The starting design is a nanobody that sits against its target, a DUF4087 domain-containing protein from Acidovorax, using both its CDR loops and part of its framework.

Target sequence: MAQRPAQPPMPSTSRAAPLENRCGWFHNPTPGNATLTDRDGEWVISTQAGPEAEGDWPVFTDAQWKKTNGHYGHGCACMKVVVDRSEQRVLRIASATAKPLKACREDRALPRP

Starting nanobody: QVQLQESGGGLVQPGGSLRLSCAASGFTFSDYDMYWVRQAPEKGLEWVSTIMSGSDETYYKDSVKGRFTVSRDNAKNTLYLQMNSLKPEDAAQYYCAKHGPGDATGSPSHLSRGQGTQVTVSS

This is the structural model for those sequences.
Amino acid sequence: MAQRPAQPPMPSTSRAAPLENRCGWFHNPTPGNATLTDRDGEWVISTQAGPEAEGDWPVFTDAQWKKTNGHYGHGCACMKVVVDRSEQRVLRIASATAKPLKACREDRALPRP
Amino acid sequence: QVQLQESGGGLVQPGGSLRLSCAASGFTFSDYDMYWVRQAPEKGLEWVSTIMSGSDETYYKDSVKGRFTVSRDNAKNTLYLQMNSLKPEDAAQYYCAKHGPGDATGSPSHLSRGQGTQVTVSS
């Protein structure tokens, strides 16, 4: 039977970080860069420099997406995630749901996109 | 129907070079941003490089900047990746890709991709 290597403990956080439901602006302004901005701030999903969160990004229809650079831009999403709070990074995406843009535009806890 | 066919992979020593090609058909190639993504064994898909339509601006994962060069020839419907100074950590299945229907993002897992070509780097 195949045996997986042992994983080291998670750095700087509890032994098991819970799934959190976070909703806000999902930004993908350029290739390789993605963030989620919610009421608590900006959470890094992907950078050209290195880390990429595990799991699938939200899927947006054209109506749910605002283009700002070619097809790149932003949308509104709710995501179930594991985060690293000390670095404000998303470590894993368990699920993601695109929302209408107005859901984020009308949310007074969110900044402008 | 959309077809993407990668080629040019192989076995190379560290420090060596390979040039990958991707023949595209079934869509208007020049209208699409084109991507290279890769997958090492038991790892997720990793974005490597993008070349934008129109402007031909290029973007690279930092770990490959200065070593890899993406280019396109719209007259031949062909995407290229010149890979120099290859390292063992570059070994992966490399895929040519474009945005899929109904997905506006550049997520590696949501791109329409070919079958890939294997790059192996060993001494």
């Amino acid at each position: 039977m195949a045996q997986r290597p042992a994983q080291p403990p998670m750095p700087s956080t509890s032994r098991a970080a819970p799934l959190e439901n976070r909703c806000g602006w999902f930004h993908n302004p350029t290739p390789g860069n993605a963030t989620l901005t919610d009421r608590d701030g900006e959470w890094v999903i992907s950078t050209q420099a290195g880390p990429e969160a595990e799991g699938d990004w939200p899927v947006f229809t054209d109506a749910q997406w605002k283009k700002t650079n070619g097809h790149y831009g932003h949308g509104c999403a709710c995501m179930k995630v594991v985060v690293d709070r000390s670095e404000q990074r998303v470590l894993r995406i368990a699920s993601a749901t695109a929302k209408p843009l107005k859901a984020c535009r009308e949310d007074r806890a969110l900044p402008r996109p | 129907q959309v077809q993407l066919q990668e080629s040019g992979g192989g076995l190379v020593q560290p420090g060596g070079s390979l040039r990958l090609s991707c023949a595209a058909s079934g869509f208007t190639f020049s209208d699409y941003d084109m991507y290279w993504v890769r997958q090492a064994p038991e790892k997720g898909l990793e974005w490597v490089s993008t070349i934008m339509s129109g402007s031909d601006e290029t973007y690279y994962k930092d770990s490959v900047k200065g070593r890899f060069t993406v280019s396109r020839d719209n007259a031949k419907n062909t995407l290229y990746l010149q890979m120099n100074s290859l390292k063992p950590e570059d070994a992966a299945q490399y895929y040519c890709a474009k945005h899929g229907p109904g997905d506006a993002t550049g997520s590696p897992s949501h791109l329409s991709r070919g079958q890939g070509t294997q790059v192996t780097v060993s001494s």

Every structure here is a computed model, and every outcome is a prediction drawn from such models, not a measurement. Numbering is sequential along each chain and follows no antibody scheme.

The binder's CDR3 lies along target Trp57, Val59, Phe60 and Trp65, while CDR1 reaches target His71 and Tyr72. CDR2 and framework Trp47 meet target Pro31, and binder Lys61 forms a salt bridge with target Glu52. Each variant alters the binder, starting from the best design so far, and is compared with it.

What happens with p.His99Trp and p.His110Trp? Both sit in CDR3, where His99 rests on target His71, and His110 on target Asp56, Trp57 and Val59.

Prediction: Binding is far weaker, and the model cannot place the binder reliably. Two large indole rings may be more than this loop can accommodate.

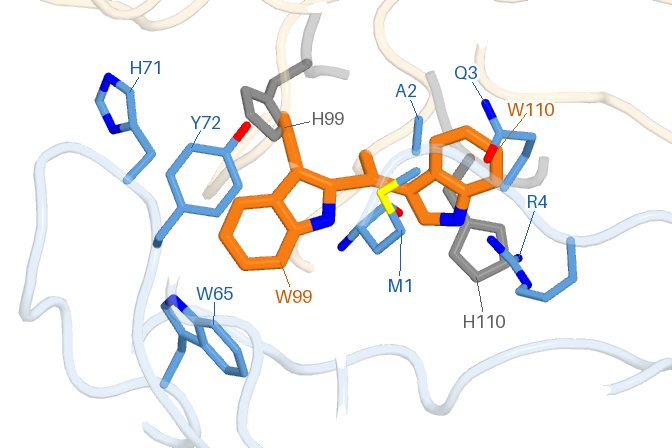
The p.His99Trp and p.His110Trp substitutions, old side chains gray and new ones orange, with target residues including Trp65, His71 and Tyr72 in blue. Only one of the repeated predictions is pictured each time, with dashes for its possible hydrogen bonds; the discussion ignores those that don't recur across predictions.

What about p.His99Arg alone, replacing the ring that lies against target His71?

Prediction: The modelled interface improves, and Arg99 is carried forward. It still meets target His71, and binder Ala104 gains a backbone hydrogen bond with target Phe60. A flexible side chain may let CDR3 settle more closely.

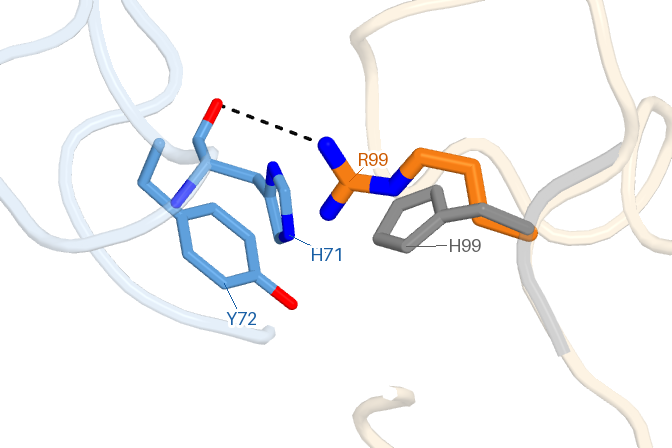
The p.His99Arg substitution beside target His71 and Tyr72.

In CDR1, Tyr35 hydrogen bonds to target Tyr72. What does p.Tyr35Gly do?

Prediction: It is tolerated, with affinity about unchanged, and is not kept. Gly35 makes no lasting contact, binder Gly106 loses its bond to target Asn28, and binder His110 leaves target Trp57. The contacts do not explain why these losses cost so little.

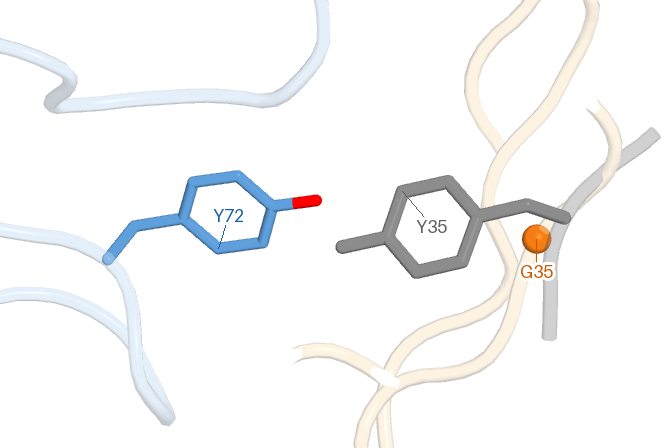
The p.Tyr35Gly substitution with target Tyr72.

In CDR3, the Gly106 backbone bonds to target Asn28, and Ser107 leans on target Trp57. How do p.Gly106Met and p.Ser107Leu fare?

Prediction: The pair is severely damaging, leaving no dependable pose. This turn may lack room for larger hydrophobic groups.

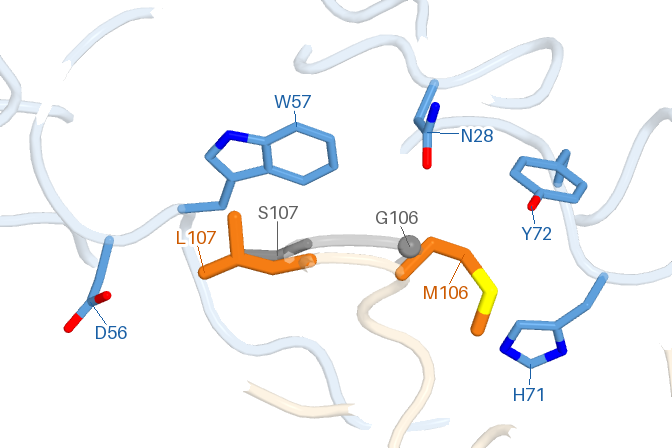
The p.Gly106Met and p.Ser107Leu substitutions near target Asn28, Trp57 and Tyr72.

Suppose CDR3 takes p.Asp103Gln and p.Gly106Ile, where Asp103 touches target Val59 and Gly106 bonds to target Asn28. What follows?

Prediction: Affinity is lower. Gln103 only grazes target Phe60, Ile106 meets target Tyr72 in place of Asn28, and binder Thr105 leaves target Trp57. The new hydrophobic contact apparently does not repay the losses.

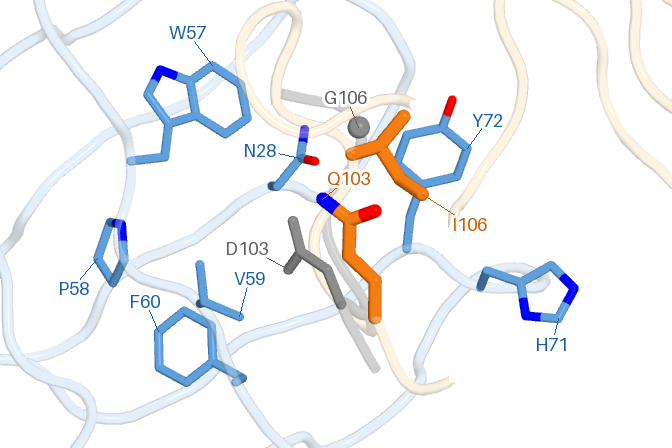
The p.Asp103Gln and p.Gly106Ile substitutions with target Asn28, Val59, Phe60 and Tyr72.

Binder Arg99 lies on target His71, while Ala104 touches target Trp65 and bonds to the Phe60 backbone. What comes of p.Arg99Thr with p.Ala104Glu?

Prediction: The modelled interface deteriorates sharply. Thr99 holds no steady contact. Glu104 gains a backbone hydrogen bond to target Trp65 and a salt bridge to target Lys67, but sits near target Asp62. Repulsion between the acids, the loss of arginine, or both could be responsible.

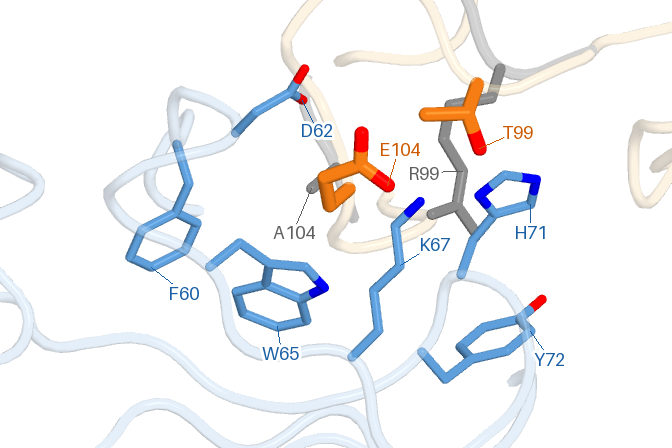
The p.Arg99Thr and p.Ala104Glu substitutions with target Asp62, Trp65, Lys67 and His71.

Asp33 in CDR1 brushes target His71 and Tyr72, and binder Asp103 rests on target Val59. What is the effect of p.Asp33Phe plus p.Asp103Glu?

Prediction: Binding is much weaker, and no convincing complex forms in the model. Exchanging an acid for an aromatic ring is the more drastic change, but either substitution may contribute.

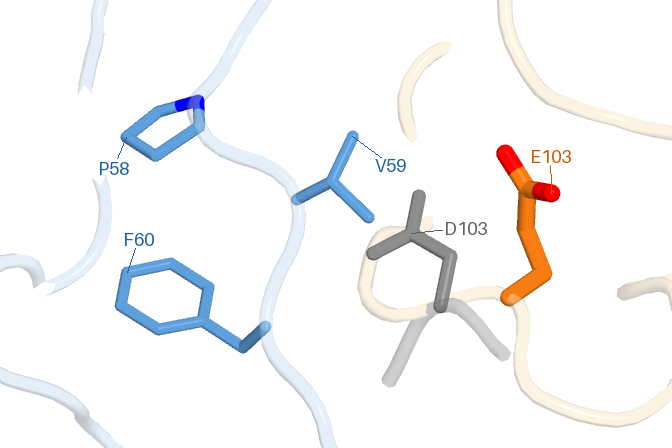
The p.Asp103Glu substitution, overlaid on the earlier design's pose, with target Pro58, Val59 and Phe60.

How about p.Asp31Phe with p.Ser109Asn? Asp31 in CDR1 has no regular partner, whereas Ser109 in CDR3 hydrogen bonds to target Asp56.

Prediction: Affinity is far lower. Neither new residue holds the target, and the binder shifts, breaking framework contacts with target Thr47, Gln48 and Glu52. The harm seems to spread well beyond the substituted sites.

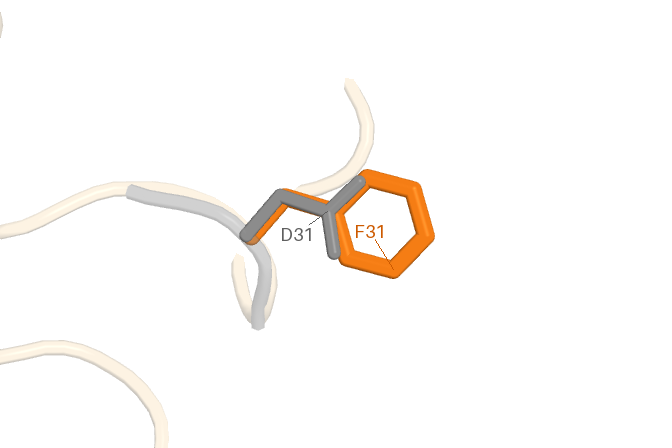
The p.Asp31Phe substitution, with no target residue near enough to draw.

Does p.Asp31Asn alone matter, given that this aspartate has no steady hold on the target?

Prediction: It is damaging. Asn31 skims target His71, and binder Trp47 loses its backbone hydrogen bond to target Glu52. The negative charge may help indirectly, but local contacts give no clear explanation.

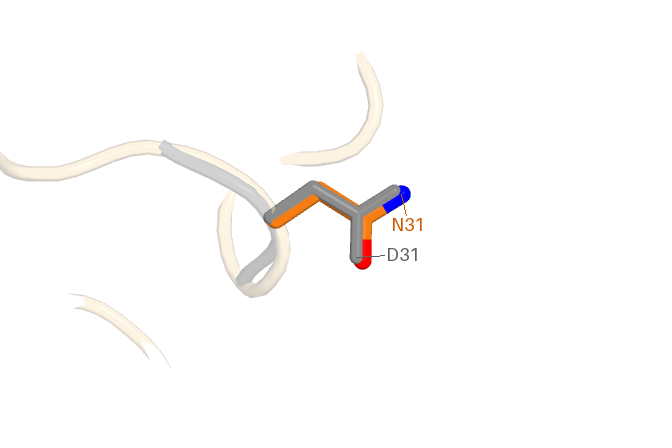
The p.Asp31Asn substitution, with no target residue within drawing range.

Binder Gly102 lightly touches target Val59, Phe60 and Thr61, and Asp103 lies on that same valine. Where do p.Gly102Ala and p.Asp103Lys lead?

Prediction: Binding is far weaker, with the binder's placement uncertain. Stiffening CDR3 while reversing a charge may disturb its shape.

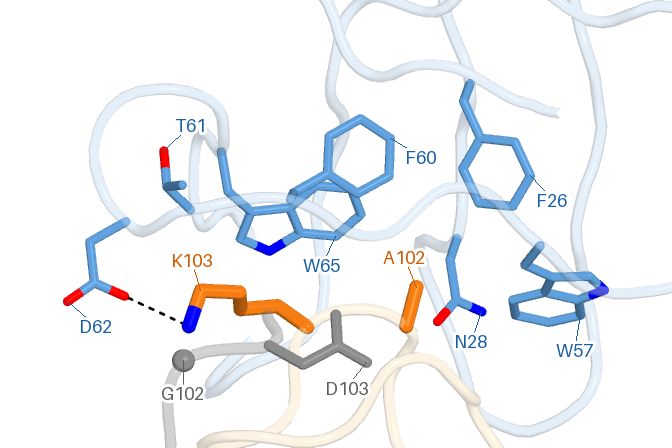
The p.Gly102Ala and p.Asp103Lys substitutions with target Phe60, Thr61, Asp62 and Trp65.

Binder Tyr35 bonds to target Tyr72, and Thr105 nestles among target Trp57, Phe60 and Trp65. What do p.Tyr35Trp and p.Thr105Val bring?

Prediction: The interface deteriorates greatly. Trp35 scarcely reaches target Tyr72, and Val105 keeps target Phe60 and Trp65 but loses Trp57. CDR3 also loses its backbone bonds to target Asn28 and Phe60. Valine is close to threonine in size, so the missing hydroxyl may matter, as may the bulk at 35.

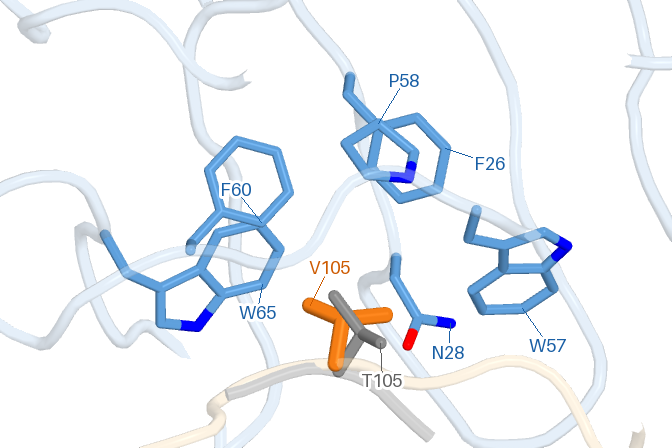
The p.Thr105Val substitution among target Asn28, Trp57, Phe60 and Trp65.

What of p.Ala104Lys with p.His110Gln? Binder Ala104 bonds to the backbone of target Phe60 and touches Trp65, while His110 lies on target Trp57 and Val59.

Prediction: The pair is advantageous, and both are carried forward. Lys104 lies along target Phe60 and Trp65 and forms a salt bridge with target Asp62. Gln110 meets target Asp56 and bonds to the Trp57 backbone, and binder Arg99 gains a hydrogen bond to target His71. Charge pairing at 104 would fit the earlier glutamate result, although neither substitution is tested alone.

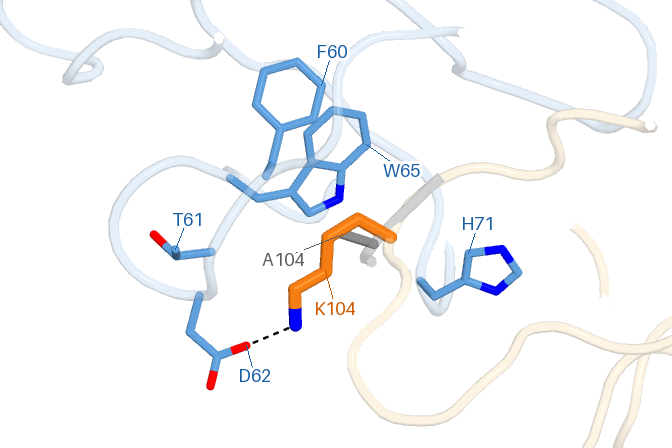
The p.Ala104Lys substitution with target Phe60, Asp62 and Trp65.

Binder Gly106 and Ser109 hydrogen bond to target Asn28 and Asp56, respectively. How does the design respond to p.Gly106Pro and p.Ser109Glu?

Prediction: Affinity is much lower, and no reliable pose emerges. Proline restricts the backbone and glutamate could repel target Asp56, so either might dislodge the loop.

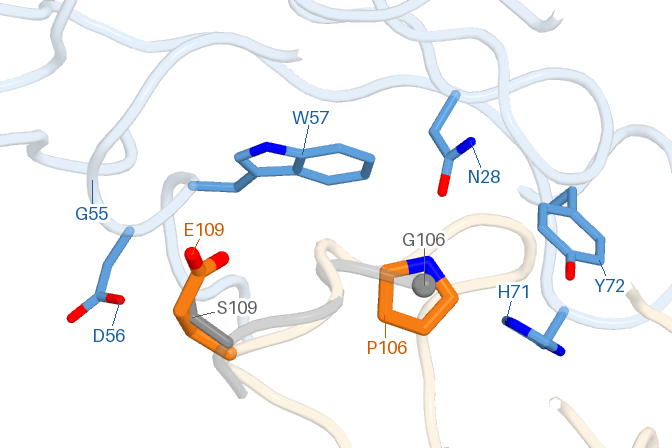
The p.Gly106Pro and p.Ser109Glu substitutions, overlaid on the earlier design's pose, with target Asn28, Asp56 and Trp57.

Thr50 in CDR2 sits against target Pro31. What would you expect from p.Thr50Tyr?

Prediction: This single substitution is severely damaging, and the model finds no trustworthy arrangement. Binder Trp47, Met52 and Tyr59 already surround that proline, probably leaving no space for another ring.

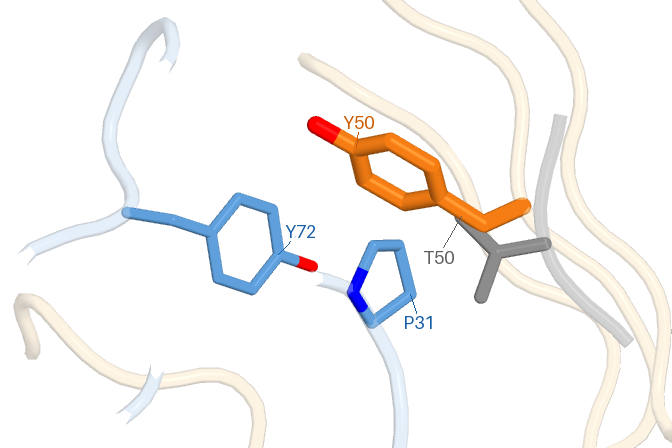
The p.Thr50Tyr substitution with target Pro31 and Tyr72.

And p.Thr50Leu, again facing target Pro31, together with p.Asp33Ile, where the aspartate brushes target His71 and Tyr72?

Prediction: Binding is far weaker, with the complex unresolved. This fits a need for a small residue at 50, though losing the polar Asp33 could also count.

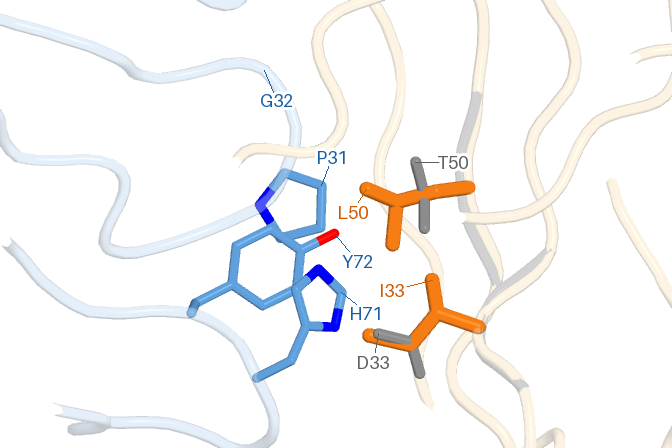
The p.Thr50Leu and p.Asp33Ile substitutions, overlaid on the earlier design's pose, with target Pro31, Gly32, His71 and Tyr72.

What if p.Gly106Tyr and p.Ser107Ile replace the CDR3 residues that meet target Asn28 and Trp57?

Prediction: The interface deteriorates badly, and the binder has no well-defined position. As with methionine and leucine here, crowding is a plausible cause.

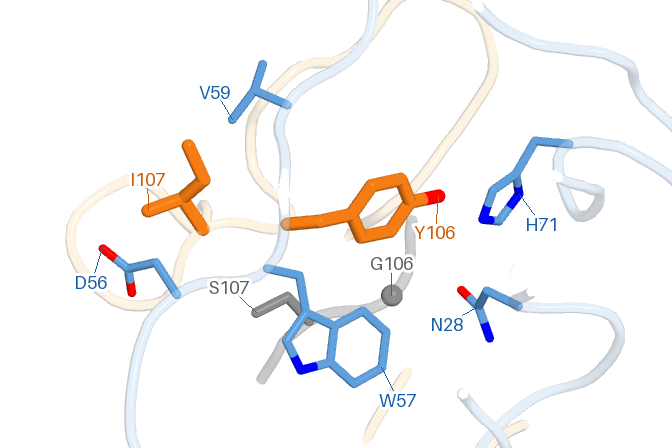
The p.Gly106Tyr and p.Ser107Ile substitutions, overlaid on the earlier design's pose, with target Asn28, Trp57 and His71.

Glu57 in CDR2 makes no lasting contact, and binder Ser107 rests on target Trp57. How do p.Glu57Thr and p.Ser107Asn compare?

Prediction: Affinity is higher, and both join the best design so far. Thr57 is likewise unengaged. Asn107 stays on target Trp57 and adds a hydrogen bond to the Gly55 backbone, while binder Ser109 loses its bond to target Asp56. The amide's longer reach may explain the gain, though removing the charge at binder position 57 could help too.

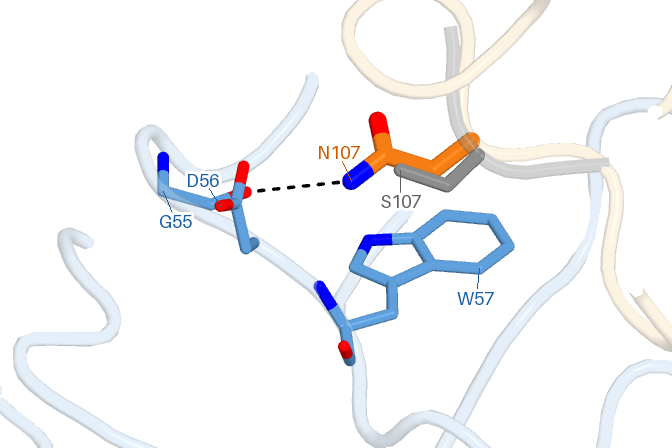
The p.Ser107Asn substitution with target Gly55, Asp56 and Trp57.

Met52 in CDR2 touches target Pro31 and Tyr72, and binder Asn107 engages target Gly55 and Trp57. What results from p.Met52Phe with p.Asn107Ser?

Prediction: Binding is weaker. Phe52 keeps the same partners, but Ser107 lacks the bond to target Gly55, and binder Thr105 leaves target Asn28, even as Ser109 regains target Asp56. This supports a role for asparagine without clearing the phenylalanine.

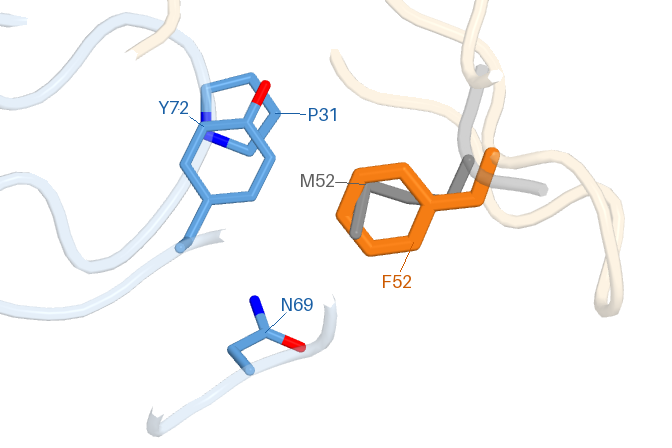
The p.Met52Phe substitution with target Pro31, Asn69 and Tyr72.

With binder Gly106 bonded to target Asn28, and Asn107 to target Gly55, what do p.Gly106Leu and p.Asn107Gln do?

Prediction: They are strongly damaging. Leu106 reaches target His71 and Tyr72, and Gln107 bonds to the backbone of target Gly55 and Trp57. Yet the binder moves, and its Trp47, Lys104 and Thr105 lose contacts with target Glu52, Trp65 and Asn28, respectively. The local gains seem to come at the expense of the overall fit.

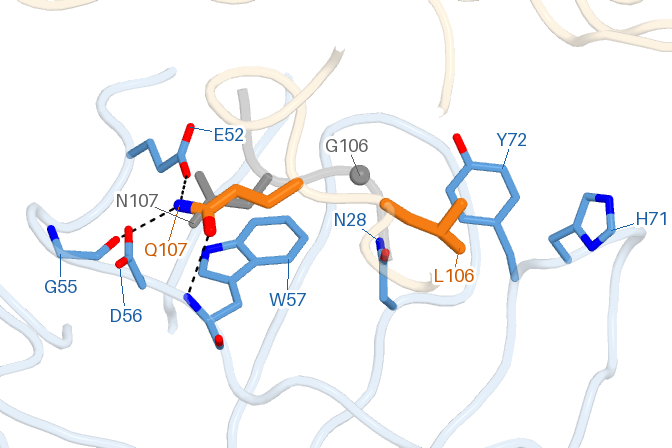
The p.Gly106Leu and p.Asn107Gln substitutions with target Asn28, Gly55, Trp57, His71 and Tyr72.

The best design overall carries p.Glu57Thr, p.His99Arg, p.Ala104Lys, p.Ser107Asn and p.His110Gln. Its predicted binding is far stronger than that of the starting design, and its interface is modelled with confidence.

Final nanobody: QVQLQESGGGLVQPGGSLRLSCAASGFTFSDYDMYWVRQAPEKGLEWVSTIMSGSDTTYYKDSVKGRFTVSRDNAKNTLYLQMNSLKPEDAAQYYCAKRGPGDKTGNPSQLSRGQGTQVTVSS

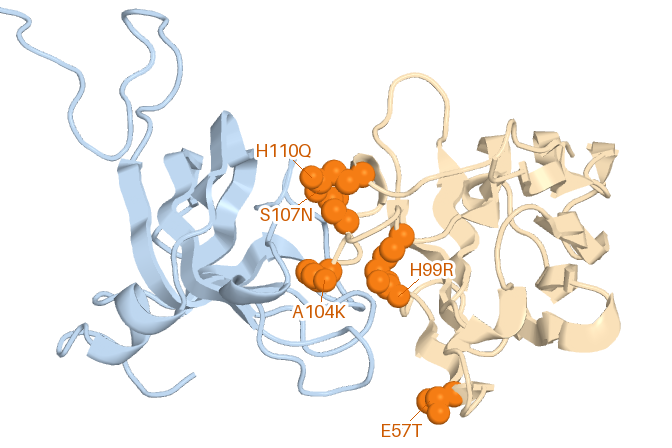
The whole final complex, with the target pale blue, the binder pale orange and side chains that differ from the start as orange spheres.

What, then, does this target want? The predictions favor a CDR3 that lies along the target's aromatic residues while pairing with nearby polar groups. That means Arg99 against target His71, a positive Lys104 beside target Asp62, and a small Thr105 among target Trp57, Phe60 and Trp65. It also means Gly106 at target Asn28, and amides at 107 and 110 that reach the backbone of target Gly55 and Trp57. Of the retained substitutions, only arginine at 99 is shown to help by itself in the models.

Elsewhere, the favored binder surrounds target Pro31 with Trp47, Met52, Tyr59 and a compact Thr50, while its framework Lys61 and Asp62 hold the target loop from Thr47 to Glu52. The side chain of binder Tyr35 appears dispensable. The predictions argue against bulk at binder position 50 and against replacing Asp31. On the evidence of paired substitutions, they also disfavor acids at 104 or 109, changes to Asp33 or Asp103, and every tested replacement of Gly106.